Nanobody substitutions against excinuclease ABC subunit C

Target, excinuclease ABC subunit C from Ignavibacteriota: METFFTYIIFSPSKNRFYVGSTNDIQRRLNEHNSGQTKSTRPGKPWNLVFLKEFSSKSEAMKLEIKIKKRGIKRFLNDIQPG

Starting nanobody, numbered sequentially along the chain: QVQLVESGGGLVQAGGSLRLSCAVSGRIFSDDYVGWFRQAPGKEREFVATIRLSGGLTLYADSVKGRFTISRDTAKNMVFLQMNSLKIEDTALYYCAVNALSGGILTLFAENFKYWGQGTQVTVSS

A model of the two together, with the target as the first chain:
């Protein structure tokens, strides 16, 4: 059974968030931090700040889209424990 | 209510090894994460490693990859951090913590870990 993830990463040097989805979070994080993803290369190193597991790709992508529409920073504030 | 008790810290020479233990008691769910953080004097608390109690997904800070291994014994509600090839830079107070977010959500911000132990000191000497 394949697992899918929605994730958010943060660059302290660029003060920037990035949201994505993947079926392999460890590999994807390594790709961002080794400079293999062009759009995130300037902001490395990136810190994982959010992860949510799903059993389907479509559900992971739906959450990614929701986060993009809400705004990443605002979404993170929404989920903070009290 | 969740309680965490760390043990296994101490003084070790550079290149040596230590195994930290975290005894977790209270209300823990299988989709929770247990993590290790550390804080050196004058520095902010930093993420070290985390493990999902169900399925065993592990994540590591880049500074400890290949040297530290996080593991769990779910029958005993124990989480361990095996620290090998220790460096002077690994000197810190090490904390075990439980992520407070439900539904299998993980964040690595320290403020999103609701329950913390009191810490165990690791000191690496030359």

All structures and effects here are computed predictions, not experimental measurements.

1. Is L108T predicted to weaken or strengthen binding? Result: Strengthens. In the binder's CDR3, leucine rests against target L48. Threonine instead hydrogen-bonds to the backbone of L48, touches target V49 and pairs backbones with it. A small polar side chain probably suits this exposed strand edge. The variant becomes the incumbent, the best design so far.

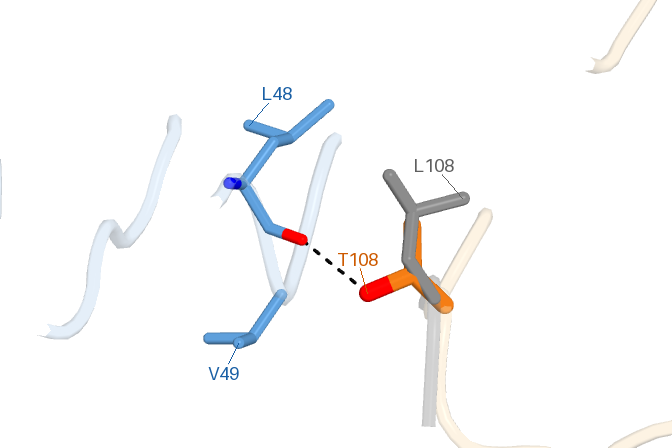
L108T beside target L48 and V49, with the old side chain gray, the new one orange and target residues blue. Dashes in these pictures mark polar contacts in a single prediction; the description keeps to bonds found in a majority of the models.

2. Hypothetically, would L106S+T107S make the modelled binding worse or better? Result: Much worse. In the incumbent's CDR3, L106 lies against target L51 and pairs with its backbone, while T107 grazes target V49, F50 and I79. With both serines, no reliable bound arrangement emerges. Lost nonpolar surface is a plausible cause, but neither substitution can be blamed individually.

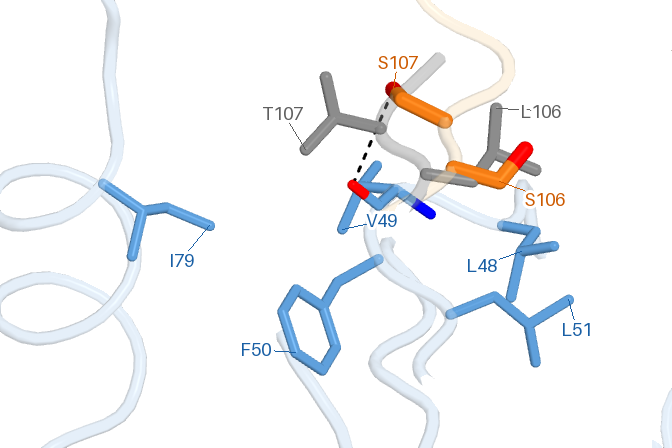
L106S+T107S with target L48, V49, F50, L51 and I79.

3. What's the predicted effect of L106I on binding? Result: Negative. Isoleucine keeps both the side-chain contact and the backbone bond with target L51, but binder L59 loses touch with target I25. Branching nearer the backbone may disturb the surrounding fit, so greasiness alone seems insufficient. The incumbent keeps L106.

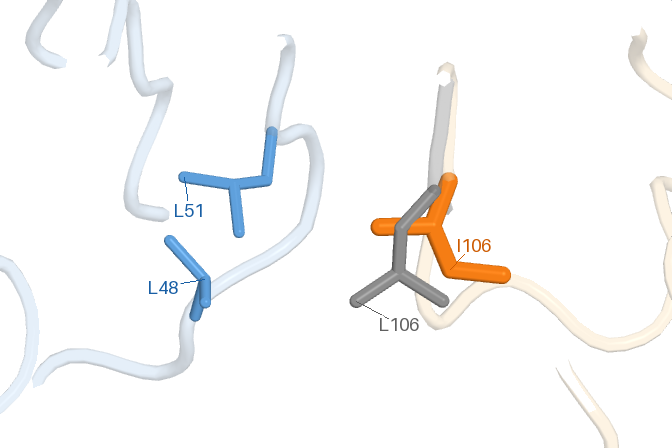
L106I with target L48 and L51.

4. Would ordering R52N give me a better predicted binder than I have now? Result: No, an equivalent one. In CDR2, arginine forms a salt bridge with target E53, whereas the shorter, neutral asparagine finds no lasting partner. New contacts from binder L57 to target I25 and binder T58 to target Q26 may compensate. R52 stays.

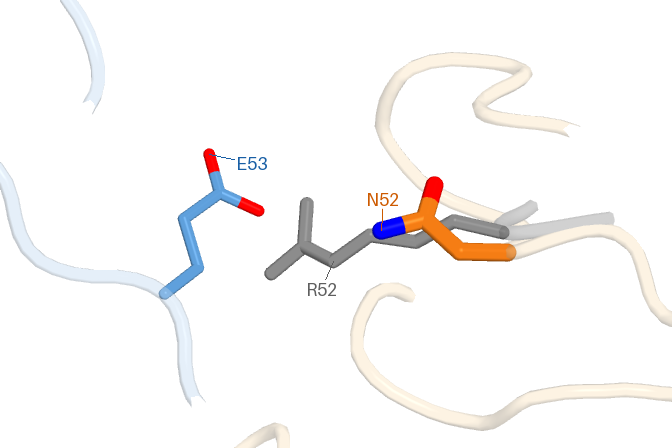
R52N with target E53.

5. Could you advise me whether G55N weakens or strengthens the modelled grip? Result: Strengthens it greatly. This CDR2 glycine has no stable contact with the target. Asparagine adds an amide that hydrogen-bonds to target E53, and supplying a donor to that carboxylate likely explains the gain. G55N joins the incumbent.

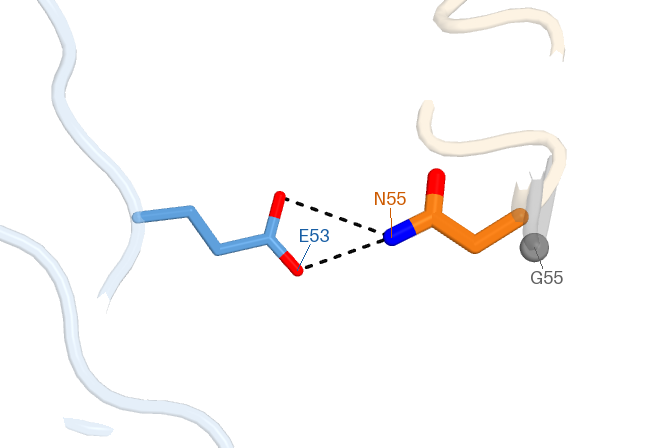
G55N with target E53.

6. Does A100G+E111R weaken or strengthen computed binding? Result: Strengthens. In CDR3, A100 only brushes target P81, and E111 brushes target Q80 and P81. Glycine now makes a backbone hydrogen bond with target G82, arginine bonds to the backbone of target L76, and binder T107 settles against target I79. Glycine's flexibility or arginine's reach could be responsible. Both are carried forward.

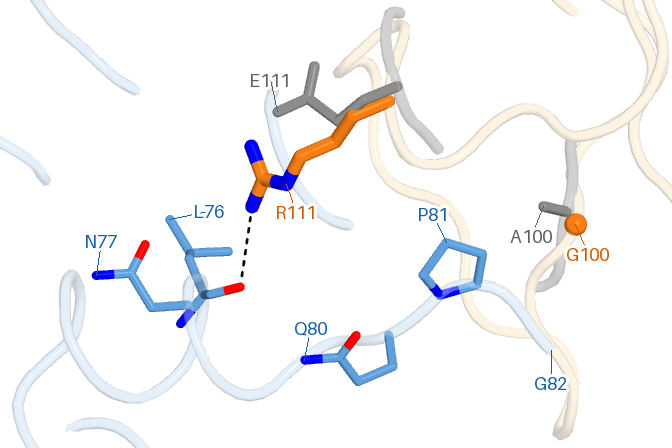
A100G+E111R with target L76, N77, Q80, P81 and G82.

7. Would G103E make the predicted binding worse or better? Result: Worse. This CDR3 position keeps its backbone hydrogen bond to target K52, but glutamate forms no salt bridge with that lysine. Binder N112 gains a bond to the backbone of target I79, while binder L57 and L59 lose target F5 and I25 respectively. The long side chain may shift the binder off that nonpolar patch. G103 stays.

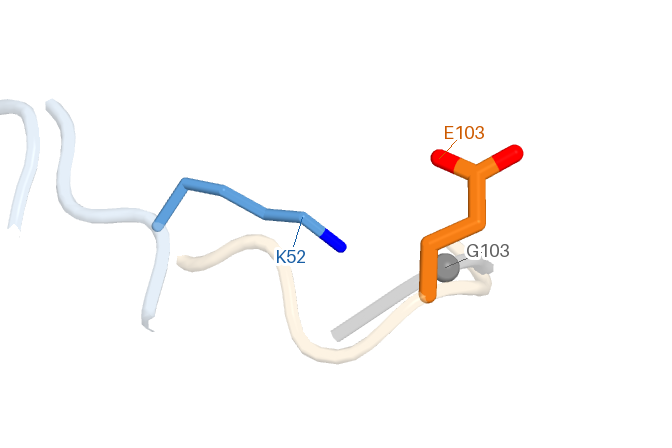
G103E with target K52.

8. What's the expected effect of A110P+N112D on binding? Result: Neutral. In CDR3, neither alanine nor proline at 110 engages the target. N112 skims target I79 and P81, while aspartate sits more firmly against P81. Binder R111 gains contact with target Q80, but binder T107 loses target I79, apparently an even trade. The incumbent is unchanged.

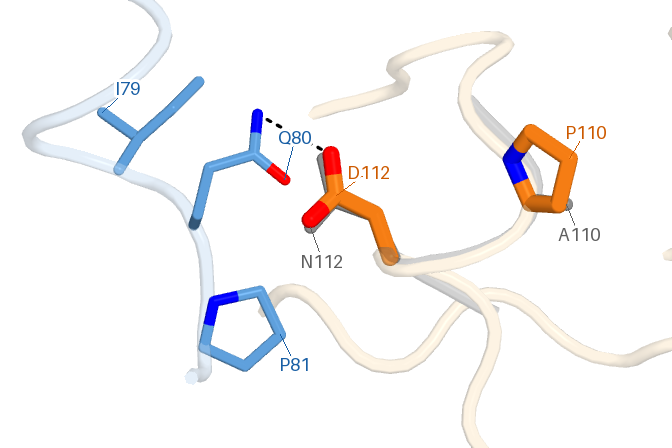
A110P+N112D with target I79, Q80 and P81.

9. Would ordering L101S give me a better predicted binder? Result: No, a worse one. This CDR3 leucine covers target I79 and P81, and serine holds neither. Binder R111 trades its bond to target L76 for one to Q80, while binder T107 and F109 lose target I79 and L76 respectively. Serine is probably too small and polar for this patch, and L101 stays.

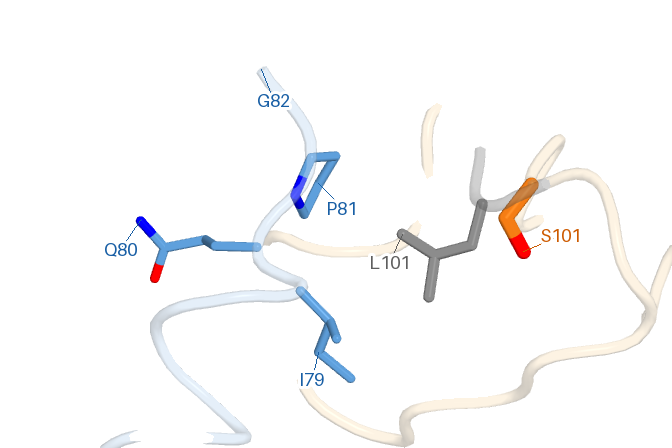
L101S with target I79, Q80, P81 and G82.

10. Could you tell me whether F109T weakens or strengthens the computed grip? Result: Weakens it greatly. The CDR3 phenylalanine lies against target V49 and L76. With threonine, the binder can no longer be placed on the target with confidence. The ring likely serves as a hydrophobic anchor that a short polar side chain cannot replace. The incumbent keeps F109.

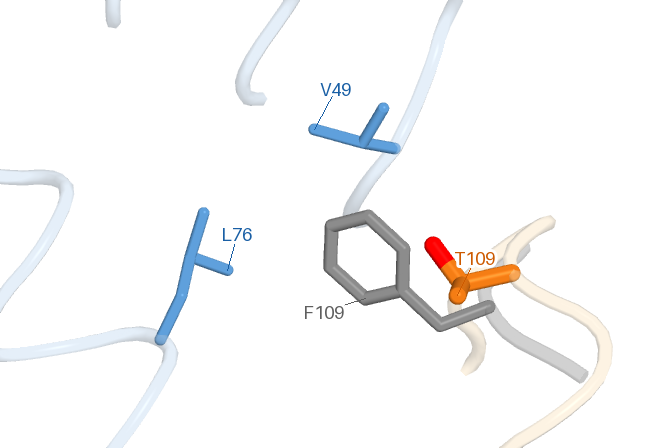
F109T with target V49 and L76.

11. Is D32K+N112D predicted to weaken or strengthen binding? Result: Strengthens. CDR1 position 32 has no persistent target contact with either charge. D112 again meets target P81 and binder R111 meets target Q80, while R111 loses its bond to target L76 and binder T107 loses target I79. N112D brought no gain alongside A110P, which hints at a role for D32K, but the contacts do not explain the improvement. Both substitutions join the incumbent.

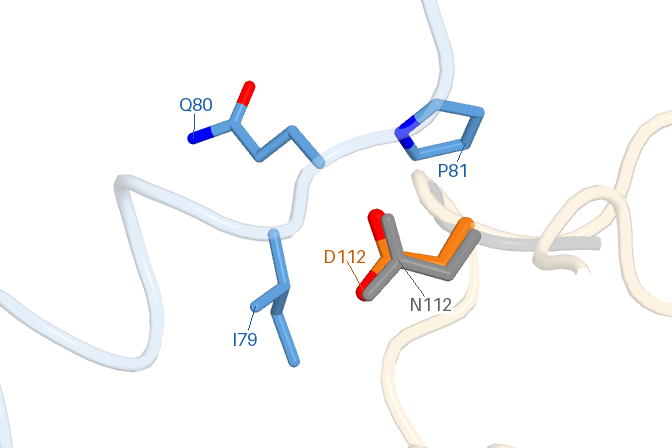
N112D with target I79, Q80 and P81.

12. Hypothetically, would L101F make the modelled binding worse or better? Result: Better. Phenylalanine touches target I79, Q80 and P81, as the incumbent's leucine does, and its broad ring may cover them more fully. That fits serine's poor showing here. Elsewhere, binder Y33, L57 and T58 gain contacts with target E53, I25 and Q26 respectively, while binder I105 and R111 lose target F50 and Q80. L101F is carried forward.

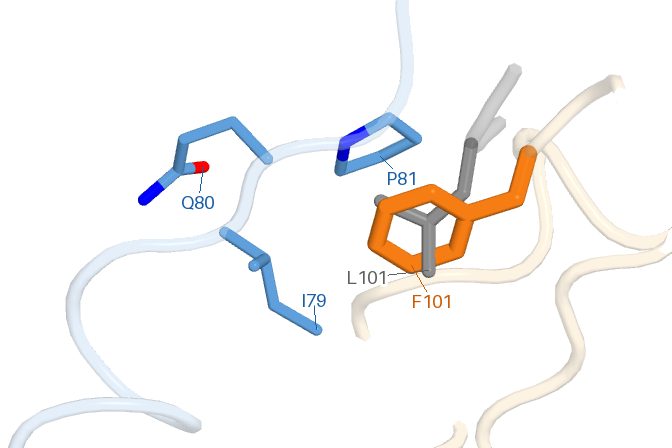
L101F with target I79, Q80 and P81.

13. What's the computed effect of L57V on binding? Result: Negative. The CDR2 leucine spans target F5 and I25, whereas valine merely grazes target E53. Binder L59 picks up target L51, but framework D62 loses target P45. Valine is probably too short to reach the nonpolar pair, so the incumbent keeps L57.

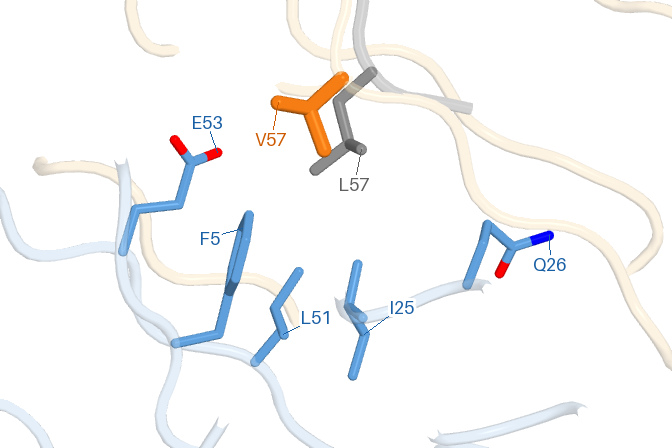
L57V with target F5, I25, Q26, L51 and E53.

14. Would ordering G104N give me a better predicted binder than the incumbent? Result: No, an equivalent one. This CDR3 glycine pairs backbones with target E53. Asparagine preserves that, bonds to the E53 backbone through its side chain, and touches target K52 and E53. However, binder N55, L57 and K65 lose their contacts with target E53, I25 and N30 respectively, perhaps cancelling the gain. G104 stays.

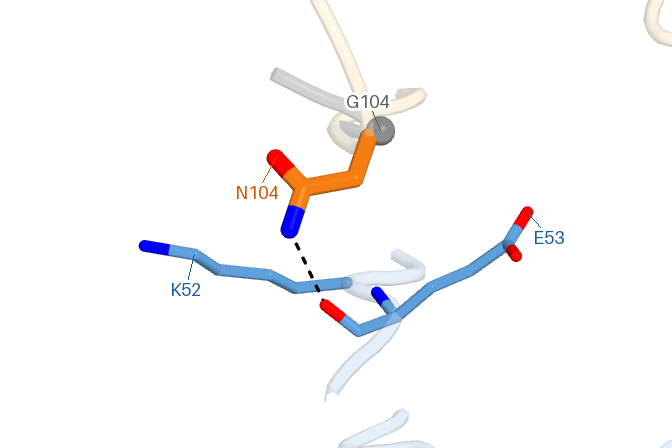
G104N with target K52 and E53.

15. Could you advise me whether G103D weakens or strengthens the modelled grip? Result: Neither, it is essentially unchanged. Glycine's backbone bond to target K52 gives way to a glancing contact. Binder T58 loses a bond to target Q26, and binder G104 loses its pairing with target E53. The contacts do not explain why this is tolerated, though aspartate's shorter chain may intrude less than glutamate's. G103 stays.

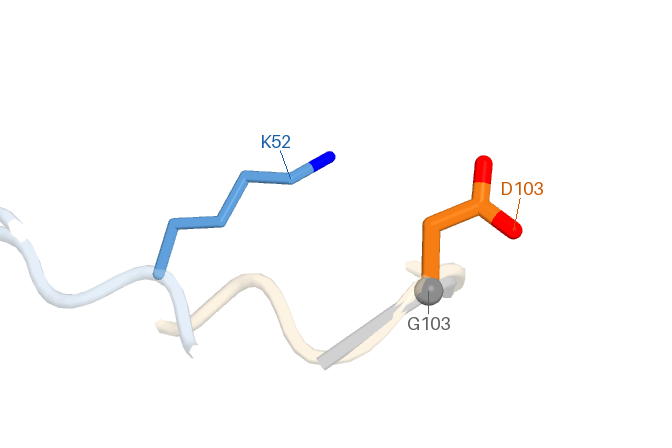
G103D with target K52.

16. Does G104S weaken or strengthen predicted binding? Result: Neither; it's steady. Serine retains the backbone pairing with target E53, touches that residue and adds a hydroxyl bond to its backbone. Binder L57 loses target I25, as it does with G104N. Small polar side chains seem to fit here without net benefit, and the incumbent stands.

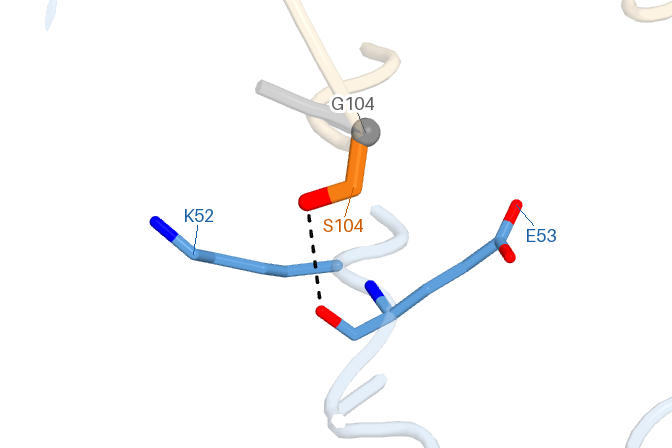
G104S with target K52 and E53.

The best design overall is variant 12, which carries D32K+G55N+A100G+L101F+L108T+E111R+N112D. It is predicted to bind far better than the starting nanobody, with a confidently modelled interface.

Final sequence: QVQLVESGGGLVQAGGSLRLSCAVSGRIFSDKYVGWFRQAPGKEREFVATIRLSNGLTLYADSVKGRFTISRDTAKNMVFLQMNSLKIEDTALYYCAVNGFSGGILTTFARDFKYWGQGTQVTVSS

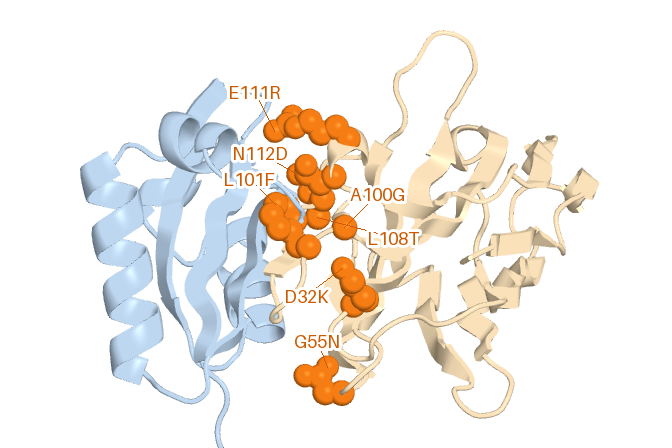
The final complex, with the target pale blue, the binder pale orange and side chains that differ from the start as orange spheres.

The predictions favor a CDR3 that runs along the target's L48 to E53 strand, making backbone hydrogen bonds from binder G104, L106 and T108, with threonine preferred to leucine at 108. They also favor well-fitted hydrophobic side chains on the binder: phenylalanine at 109 against target V49 and L76, phenylalanine at 101 over target I79 to P81, leucine at 106 against target L51, and leucine at 57 across target F5 and I25. Target E53 appears to want hydrogen-bond donors, especially binder N55. Binder Y33 and R52 also reach it, although the R52 salt bridge seems replaceable.

The predictions argue against shrinking binder residues 57, 101 or 109, against isoleucine at 106 or serines at both 106 and 107, and against glutamate at 103. Neither acidic residue at 103 gains anything from nearby target K52, and extra polar contacts at 104 bring no net predicted benefit.